User: The target is a globin from Pseudonocardiaceae, possibly a single domain of it.

Target sequence: MPEQQSLYDRLGGIYAIAGAVDILVDRLFANASVNANEGVHAHHGDPANAPGYKFLVTAWSVQAAGGPQCYPGMDMVTAHETLKITDEQFDAVALEISSTLNFCGVPTPEHTEFMEIIESYRSEVVEQRPKVA

Starting antibody Fv, each chain numbered sequentially: VH: DVQLQESGPSLVKPSQTLSLTCSVTGDSISKKFWSWIRKFPGNRLEYMGYVGPGGGAYYNPSLKSRISITRDTSKNQYYLDLNSVTTEDTATYYCANKRLKYWGQGTLVTVSA VL: DIVLTQSPATLSVTPGNSVSLSCRASQSVEYALHWYQQKSHESPRLLIKYVNTLLSGIPSRFSGSGSGTDFTLSINSVETEDFGMYFCQQAYGEIRTFGGGTKLEIK

Modelled complex:
């Protein structure tokens, strides 16, 4: 098969991704209508957790984009199962991600590809469990 | 309705590369995650890894330098390559989605001289 | 690695009786524990996801319980079609692991 640069490489590797994640997590922590960050599965209630969440989101993004297999956290789909994520909540986080990519000057092809990865999680994380009566 | 079907050789010689194809119907593979699992003689199941929407893959560390999972979205297929096989790689190989709800029928691959 | 230990390895039961199958995890997997049935010459079939949520089409005689490290699959009034292998599987980590299985066989 012909080799292509990974999305990870086209996003500029770990330093560029970490820089974007630094901005993203700060925006998510400051966004009153968005209060989840794990996968954004992070708990936002304690600012002391921000460095850890930035690390986990960076590692996840690196791996999801085709970089090194370095994400040590809970499986992203599993982590969402207790959160009962709605489509509206998913949209709010996706908009913050998209806005951050634009702010960082990510070109349209790479922006689109990364957002497709994010959107692929919608069907897996918004899926409702049967309601217990 | 998602259906998965494994295809490839049933016999591979030691030191060769085991190559399998999973054909998916009823859904597009381009925006979802797809896995390979194998079952050894004696009923032990091993999760081998997955490939995702950006073409990125994640592998069981026990297989790390020997495994490659790739995809071809135009054919709606994804692939397993396992290098340098030994008789200990003899197993039934399954393709499945990430949540392990939809499984292929499985294909037995025997590694033998 | 998160190791799942299933017991007993083999469980012999007369149809109509009830059974429980155990799965213990080497570390907490919270609620991320699934159960599969596999009959001879078939692919694994997902029975229960996330401890206690039955998949569509699975008979109500199947139920699951537990959390953290200790989990149980229960079959109330076993029927002849229930004989086969049962596996637990954790979905907590990105590297899924399976238990060694319990063979449910006719007594």
């Amino acid at each position: 098969m012909p080799e292509q640069q990974s999305l990870y490489d086209r996003l500029g590797g770990i330093y560029a991704i970490a820089g974007a994640v630094d901005i993203l997590v700060d925006r998510l922590f400051a966004n009153a209508s968005v209060n989840a960050n794990e996968g954004v599965h992070a708990h936002h209630g304690d600012p002391a957790n921000a460095p850890g969440y930035k690390f986990l989101v960076t590692a996840w993004s690196v791996q999801a984009a085709g970089g090194p297999q370095c994400y040590p956290g809970m499986d992203m789909v599993t982590a969402h199962e207790t959160l009962k994520i709605t489509d509206e909540q998913f949209d709010a986080v996706a908009l913050e991600i998209s806005s951050t990519l634009n702010f960082c000057g990510v070109p349209t092809p790479e922006h689109t590809e990364f957002m497709e990865i994010i959107e692929s999680y919608r069907s897996e994380v918004v899926e409702q469990r049967p309601k217990v009566a | 309705d998602v259906q998965l079907q494994e295809s490839g050789p049933s016999l591979v010689k030691p030191s060769q590369t085991l190559s399998l194809t999973c054909s998916v119907t009823g859904d597009s593979i381009s925006k979802k995650f797809w896995s390979w699992i194998r079952k050894f003689p004696g009923n032990r199941l091993e999760y081998m890894g997955y490939v995702g929407p950006g073409g990125g893959a994640y592998y069981n560390p026990s297989l790390k330098s020997r495994i490659s999972i790739t995809r071809d979205t135009s054919k709606n297929q994804y692939y397993l390559d396992l290098n340098s096989v030994t008789t200990e790689d003899t197993a039934t190989y399954y393709c499945a989605n990430k949540r392990l709800k939809y499984w292929g029928q499985g294909t037995l691959v025997t590694v033998s001289a | 690695d998160i190791v799942l230990t299933q017991s007993p390895a083999t469980l012999s039961v007369t149809p109509g009786n009830s059974v429980s199958l155990s799965c213990r995890a080497s570390q907490s997997v919270e609620y991320a524990l699934h159960w599969y049935q596999q009959k001879s010459h078939e692919s694994p079939r997902l029975l229960i996801k996330y401890v206690n949520t039955l998949l569509s089409g699975i008979p109500s005689r199947f139920s699951g319980s537990g959390s953290g490290t200790d989990f149980t699959l229960s079959i109330n009034s076993v029927e002849t079609e229930d004989f086969g292998m049962y596996f637990c599987q954790q979905a907590y980590g990105e590297i899924r692991t399976f238990g060694g299985g319990t063979k449910l066989e006719i007594k």

Reply: Every structure and binding outcome here is computed, and none is measured.

User: The first step is VH Y58F with VL L55E. VH Y58 rests against target Q63 and Q69, while VL L55 has no steady contact. What happens?

Reply: Predicted binding is essentially unchanged, so the start remains the running best. VH F58 still meets Q69, though not Q63, and VL E55 stays clear of the target. The tyrosine hydroxyl seems dispensable.

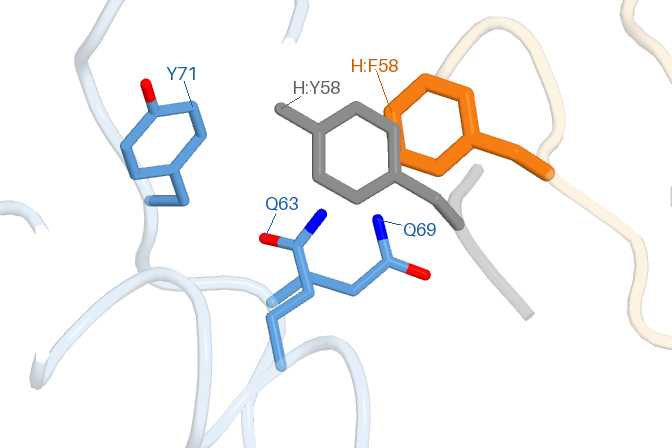
VH Y58F near target Q63, Q69 and Y71, with the old side chain gray, the new one orange and target residues blue. The close-ups each come from a single predicted structure, whose polar contacts are dashed; a bond that most other predictions lack is treated as absent in the text.

User: What about VL Y31S/R96Q? VL Y31 lies against target T82, and VL R96 forms a salt bridge with target D75.

Reply: The modelled interaction is about as strong, and neither substitution is kept. Both contacts disappear, while VH R99 gains one with target V77. VH K98 also pairs with D75 in the starting design, which may make the VL bridge expendable.

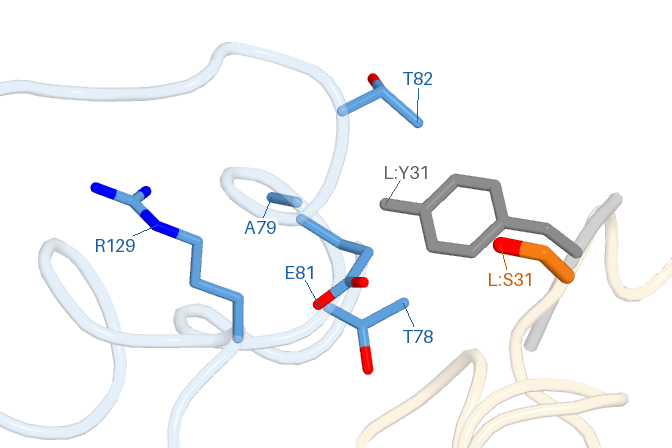
VL Y31S beside target T78, E81 and T82.

User: Now VH Y58F comes with VL Y50N. VH Y58 touches target Q63 and Q69; VL Y50, in CDR-L2, packs against target E81 and hydrogen-bonds to it.

Reply: This is predicted to bind more tightly and becomes the running best. VH F58 holds both glutamines, and the amide of VL N50 keeps the hydrogen bond without the packing. No added contact explains the gain.

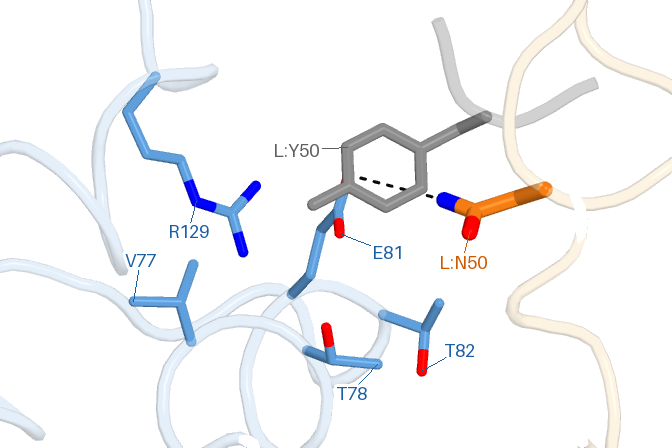
VL Y50N with target T78, E81 and T82.

User: From there, what of VH R99K with VL L55M? VH R99, in CDR-H3, forms salt bridges with target E81 and E124 and bonds to the E124 backbone. VL L55 has no regular partner.

Reply: Little changes in predicted binding, so the running best stands. VH K99 loses the bridges but touches E124 and keeps the backbone bond. VH K98 picks up target V77, and VL M55 engages nothing. Those bridges appear to be optional.

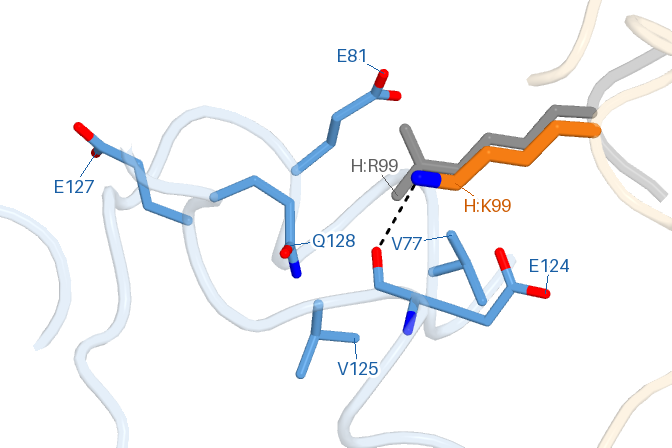
VH R99K among target V77, E81 and E124.

User: Next is VH R99Y with VL N50R/Y92G. VH R99 bridges target E81 and E124, and VL N50 bonds to E81. VL Y92 leans on target M74 and makes a backbone-to-backbone hydrogen bond with target D75.

Reply: Together they are expected to hurt badly and are dropped. No reliable pose emerges, so new contacts are unknown. Glycine could loosen CDR-L3 while removing its packing on M74, but any of the substitutions might be responsible.

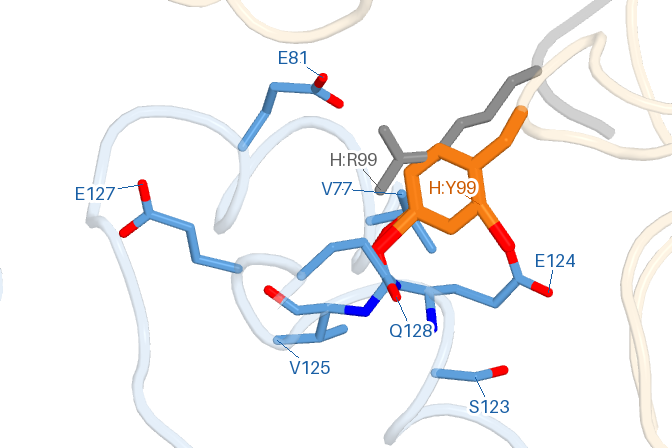
VH R99Y with target V77, E81 and E124.

User: And VL A91T/E94H, both in CDR-L3? The backbone of VL A91 bonds to target T78. VL E94 hydrogen-bonds to target Q63, touches target Y71 and sits near the like-charged D75.

Reply: Predicted binding is sharply reduced, and the pair is discarded. Again the placement is too uncertain to read. A branched threonine may crowd the loop, or histidine may be a poor stand-in for glutamate.

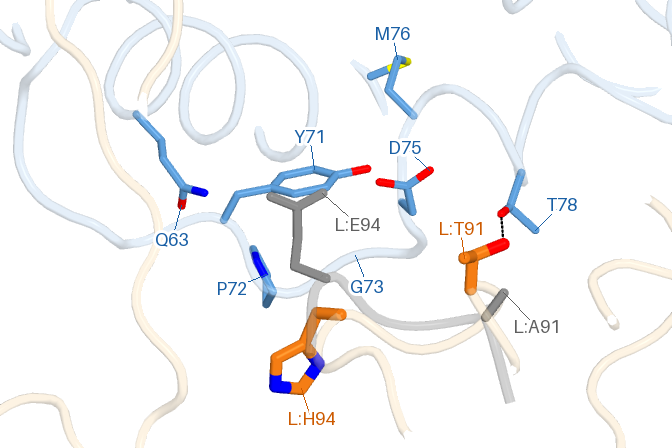
VL E94H and A91T near target Q63, Y71, D75 and T78.

User: How about VH G56I with VL N50Y/G93Y? VH G56, in CDR-H2, has no steady contact, VL N50 bonds to target E81, and VL G93 only grazes target D75.

Reply: The modelled interaction gets much stronger, making this the running best. VH I56 settles against target A65 and G66, VL Y93 against G73, and the restored VL Y50 against T78 and E81. VH R99 loses its E81 bridge and E124 backbone bond, and VL E94 leaves Y71. Large side chains covering small target residues probably bury more surface, though no substitution can be credited alone.

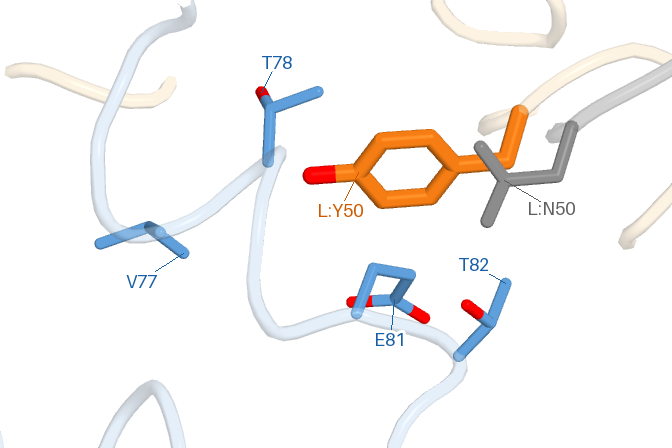
VL N50Y alongside target T78, E81 and T82.

User: On that design, what does VL Y31K/A91G do? VL Y31 now touches target E81 and T82 and bonds to the backbone of target T78. VL A91 bonds to T78 through its own backbone.

Reply: It is predicted to bind about equally well and is not carried forward. VL K31 finds no lasting partner, while VL G91 preserves the bond, which needs no side chain. As with serine earlier, the ring at VL 31 looks replaceable.

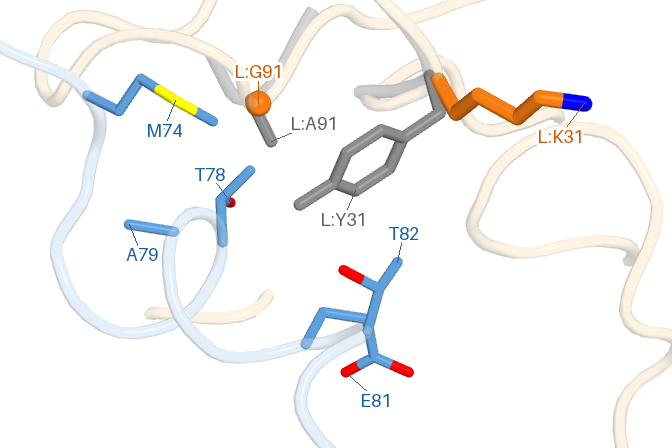
VL A91G and Y31K near target T78, E81 and T82.

User: Then comes VH I56N with VL E94L. VH I56 covers target A65 and G66, and VL E94 remains close to the negative charge of target D75.

Reply: This is predicted to bind far more weakly, so the running best holds. VH N56 touches G66 and bonds to the target A64 backbone but gives up A65. VL L94 lies against D75. A polar amide may suit the alanine patch poorly, and leucine may shield a carboxylate from water. Removing the like charge does not rescue the pair.

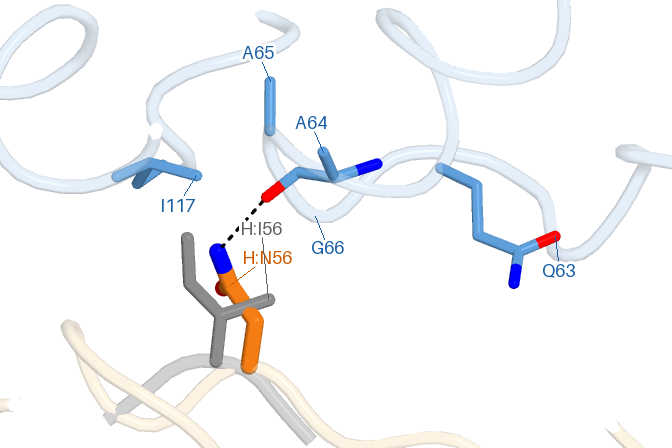
VH I56N by target A64, A65 and G66.

User: What about VL Y50L/E94K? VL Y50 contacts target T78 and E81, and VL E94 neighbours D75.

Reply: Predicted binding is reduced, and both are set aside. The pose shifts: VL L50 keeps only E81, and VL K94 merely brushes target Q63, Q69 and D75, forming no salt bridge. VH K32 and F33 gain contacts around target E124, but VH I56 loses A65 and VH F58 loses both glutamines. That weakened CDR-H2 packing may be the cost.

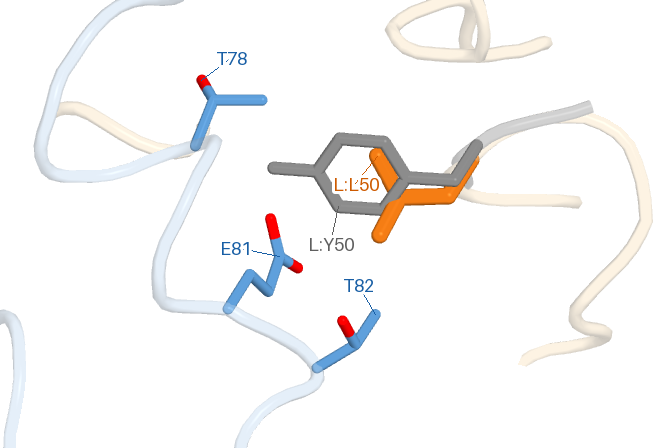
VL Y50L with target T78, E81 and T82, the old binder laid onto the new pose.

User: The next step is VH F58M with VL Y50S/Y93R. These rings sit on target Q63 and Q69, on T78 and E81, and on G73, respectively.

Reply: The modelled interaction gets much weaker, and nothing is kept. The binder moves, leaving VH M58 without steady contact and VL S50 and R93 just skimming the target, although VH R99 regains its E124 backbone bond. The flat aromatic faces probably seat the binder collectively.

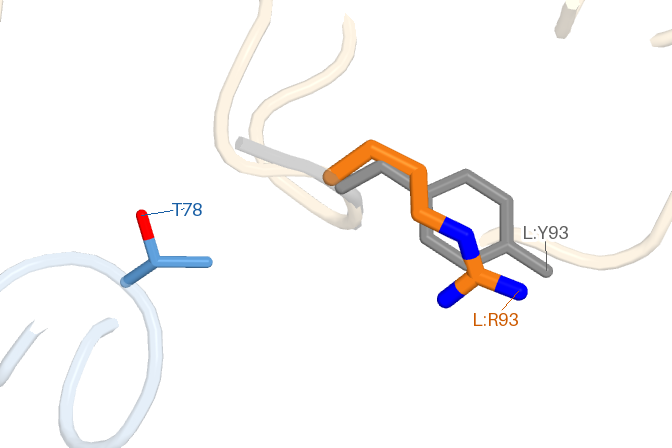
VL Y93R near target T78, with the old binder overlaid on the new pose.

User: And VH Y59L/R99T? The VH Y59 backbone bonds to target Q69. VH R99 touches target V77 and forms a salt bridge with E124.

Reply: Predicted binding holds level, leaving the running best as it is. VH L59 retains the backbone bond, and VH T99 touches V77 and hydrogen-bonds to E124. Target E81 gains a bridge from VL K49 and a bond from VL Y50, and VH F33 reaches target S120. A small polar residue apparently suffices at VH 99.

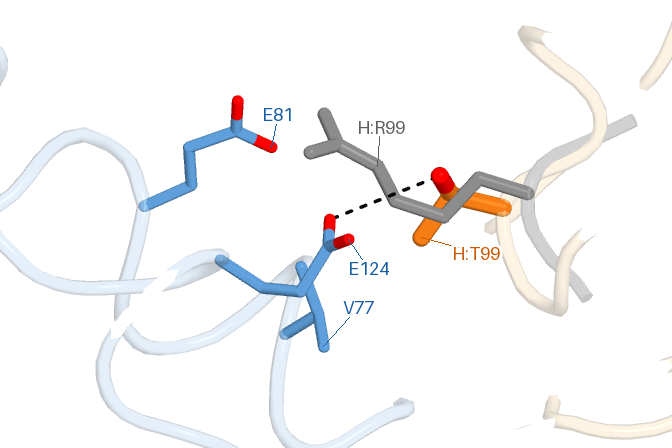
VH R99T with target V77, E81 and E124.

User: What follows from VH K31N/Y59E? VH K31 hardly reaches target S120, and VH Y59 has its backbone bond to Q69.

Reply: The pair is expected to hurt and is dropped. Both positions keep their contacts, and VH R99 and VL Y50 even gain polar ones, so contacts do not explain it. Making the binder more negative may be unfavorable against this acidic target.

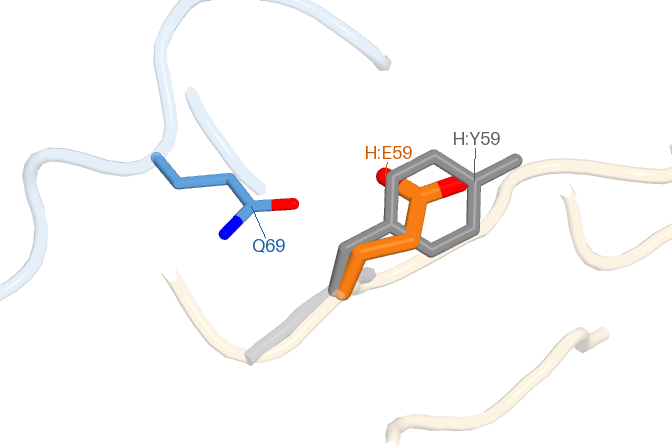
VH Y59E next to target Q69.

User: Now VH F33P with VL Y92N/R96V. VH F33, in CDR-H1, rests on target Y121. VL Y92 meets M74 and the D75 backbone, and VL R96 bridges D75.

Reply: Predicted binding falls steeply, with no dependable pose, and the running best stays. Losing the VL R96 bridge was tolerated earlier, so proline distorting CDR-H1 or the missing ring at VL 92 seems a likelier cause, though valine is not cleared.

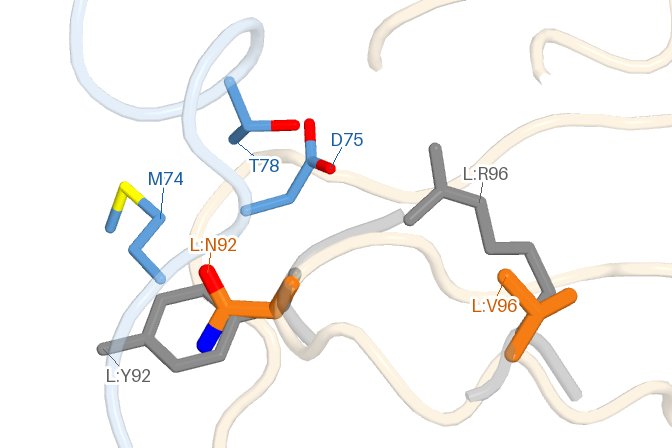
VL Y92N and R96V by target M74, D75 and T78.

User: What about VH F33I with VL R96K? The old residues contact target Y121 and D75, respectively.

Reply: Predicted binding is improved, and this becomes the running best. VH I33 packs against both S120 and Y121, and VL K96 keeps the salt bridge. VH P53 adds contacts with target E116 and I117, and VH I56 with target L7. The smaller isoleucine may let VH nestle closer to the helix, though the lysine could contribute too.

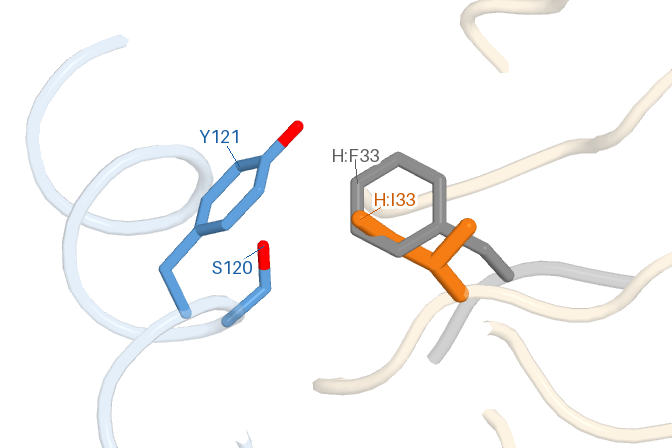
VH F33I against target S120 and Y121.

User: On that background, what does VH K31T with VL Y92V do? VH K31 grazes target S120, while VL Y92 covers M74 and bonds to the D75 backbone.

Reply: It is predicted to bind more weakly and is not kept. VH T31 still grazes S120. VL V92 keeps the backbone bond but loses M74, which VL Y93 now touches, and VL Y50 loses target T78, T82 and its E81 bond. Valine may be too short, although the other replacement of VH K31 also accompanied a decline.

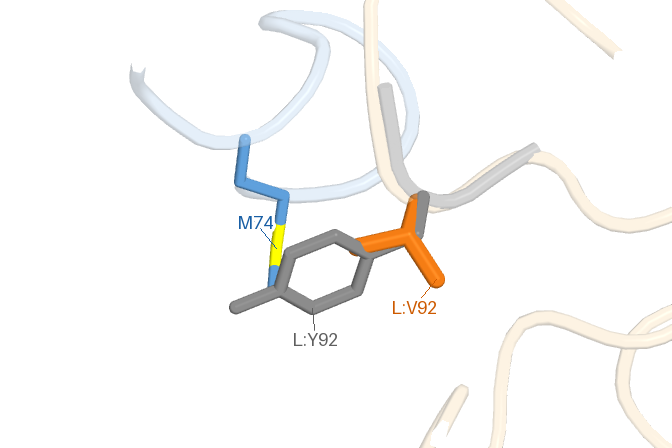
VL Y92V beside target M74.

User: Which design is best overall, and what does this target want?

Reply: The best carries VH F33I/G56I/Y58F and VL G93Y/R96K. It has a confidently modelled interface and is predicted to bind much more tightly than the start.

Its sequence: VH: DVQLQESGPSLVKPSQTLSLTCSVTGDSISKKIWSWIRKFPGNRLEYMGYVGPGGIAFYNPSLKSRISITRDTSKNQYYLDLNSVTTEDTATYYCANKRLKYWGQGTLVTVSA VL: DIVLTQSPATLSVTPGNSVSLSCRASQSVEYALHWYQQKSHESPRLLIKYVNTLLSGIPSRFSGSGSGTDFTLSINSVETEDFGMYFCQQAYYEIKTFGGGTKLEIK

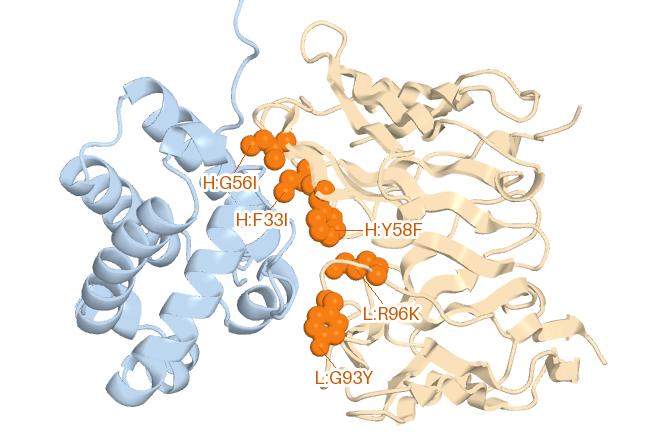
The whole final complex, with the target pale blue, the binder pale orange and side chains that differ from the start as orange spheres.

The predictions favor compact hydrophobic side chains on the target's helices: VH I33 on S120 and Y121, VH P53 on E116, I117 and S120, and VH I56 on L7 and A65. They favor aromatics at VH 58 over Q63 and Q69, VL 92 over M74, VL 93 over G73, and VL 50 over T78, E81 and T82, although asparagine served there earlier.

Positive residues complement the target's acids, with VH K98 and VL K96 at D75, VL K49 at E81, and VH R99 at E81 and E124. The bridges from VL 96 and VH 99 can each be spared, as can the ring at VL 31. VH 59 and VL 91 bond through their backbones, with alanine or glycine suiting the latter.

The predictions argue against stripping several interface rings at once, placing a polar residue at VH 56 or proline at VH 33, and replacing VH K31, VL Y92 or VL E94, despite that glutamate's closeness to D75. Each warning comes from combined substitutions, so the blame at any single position remains an inference.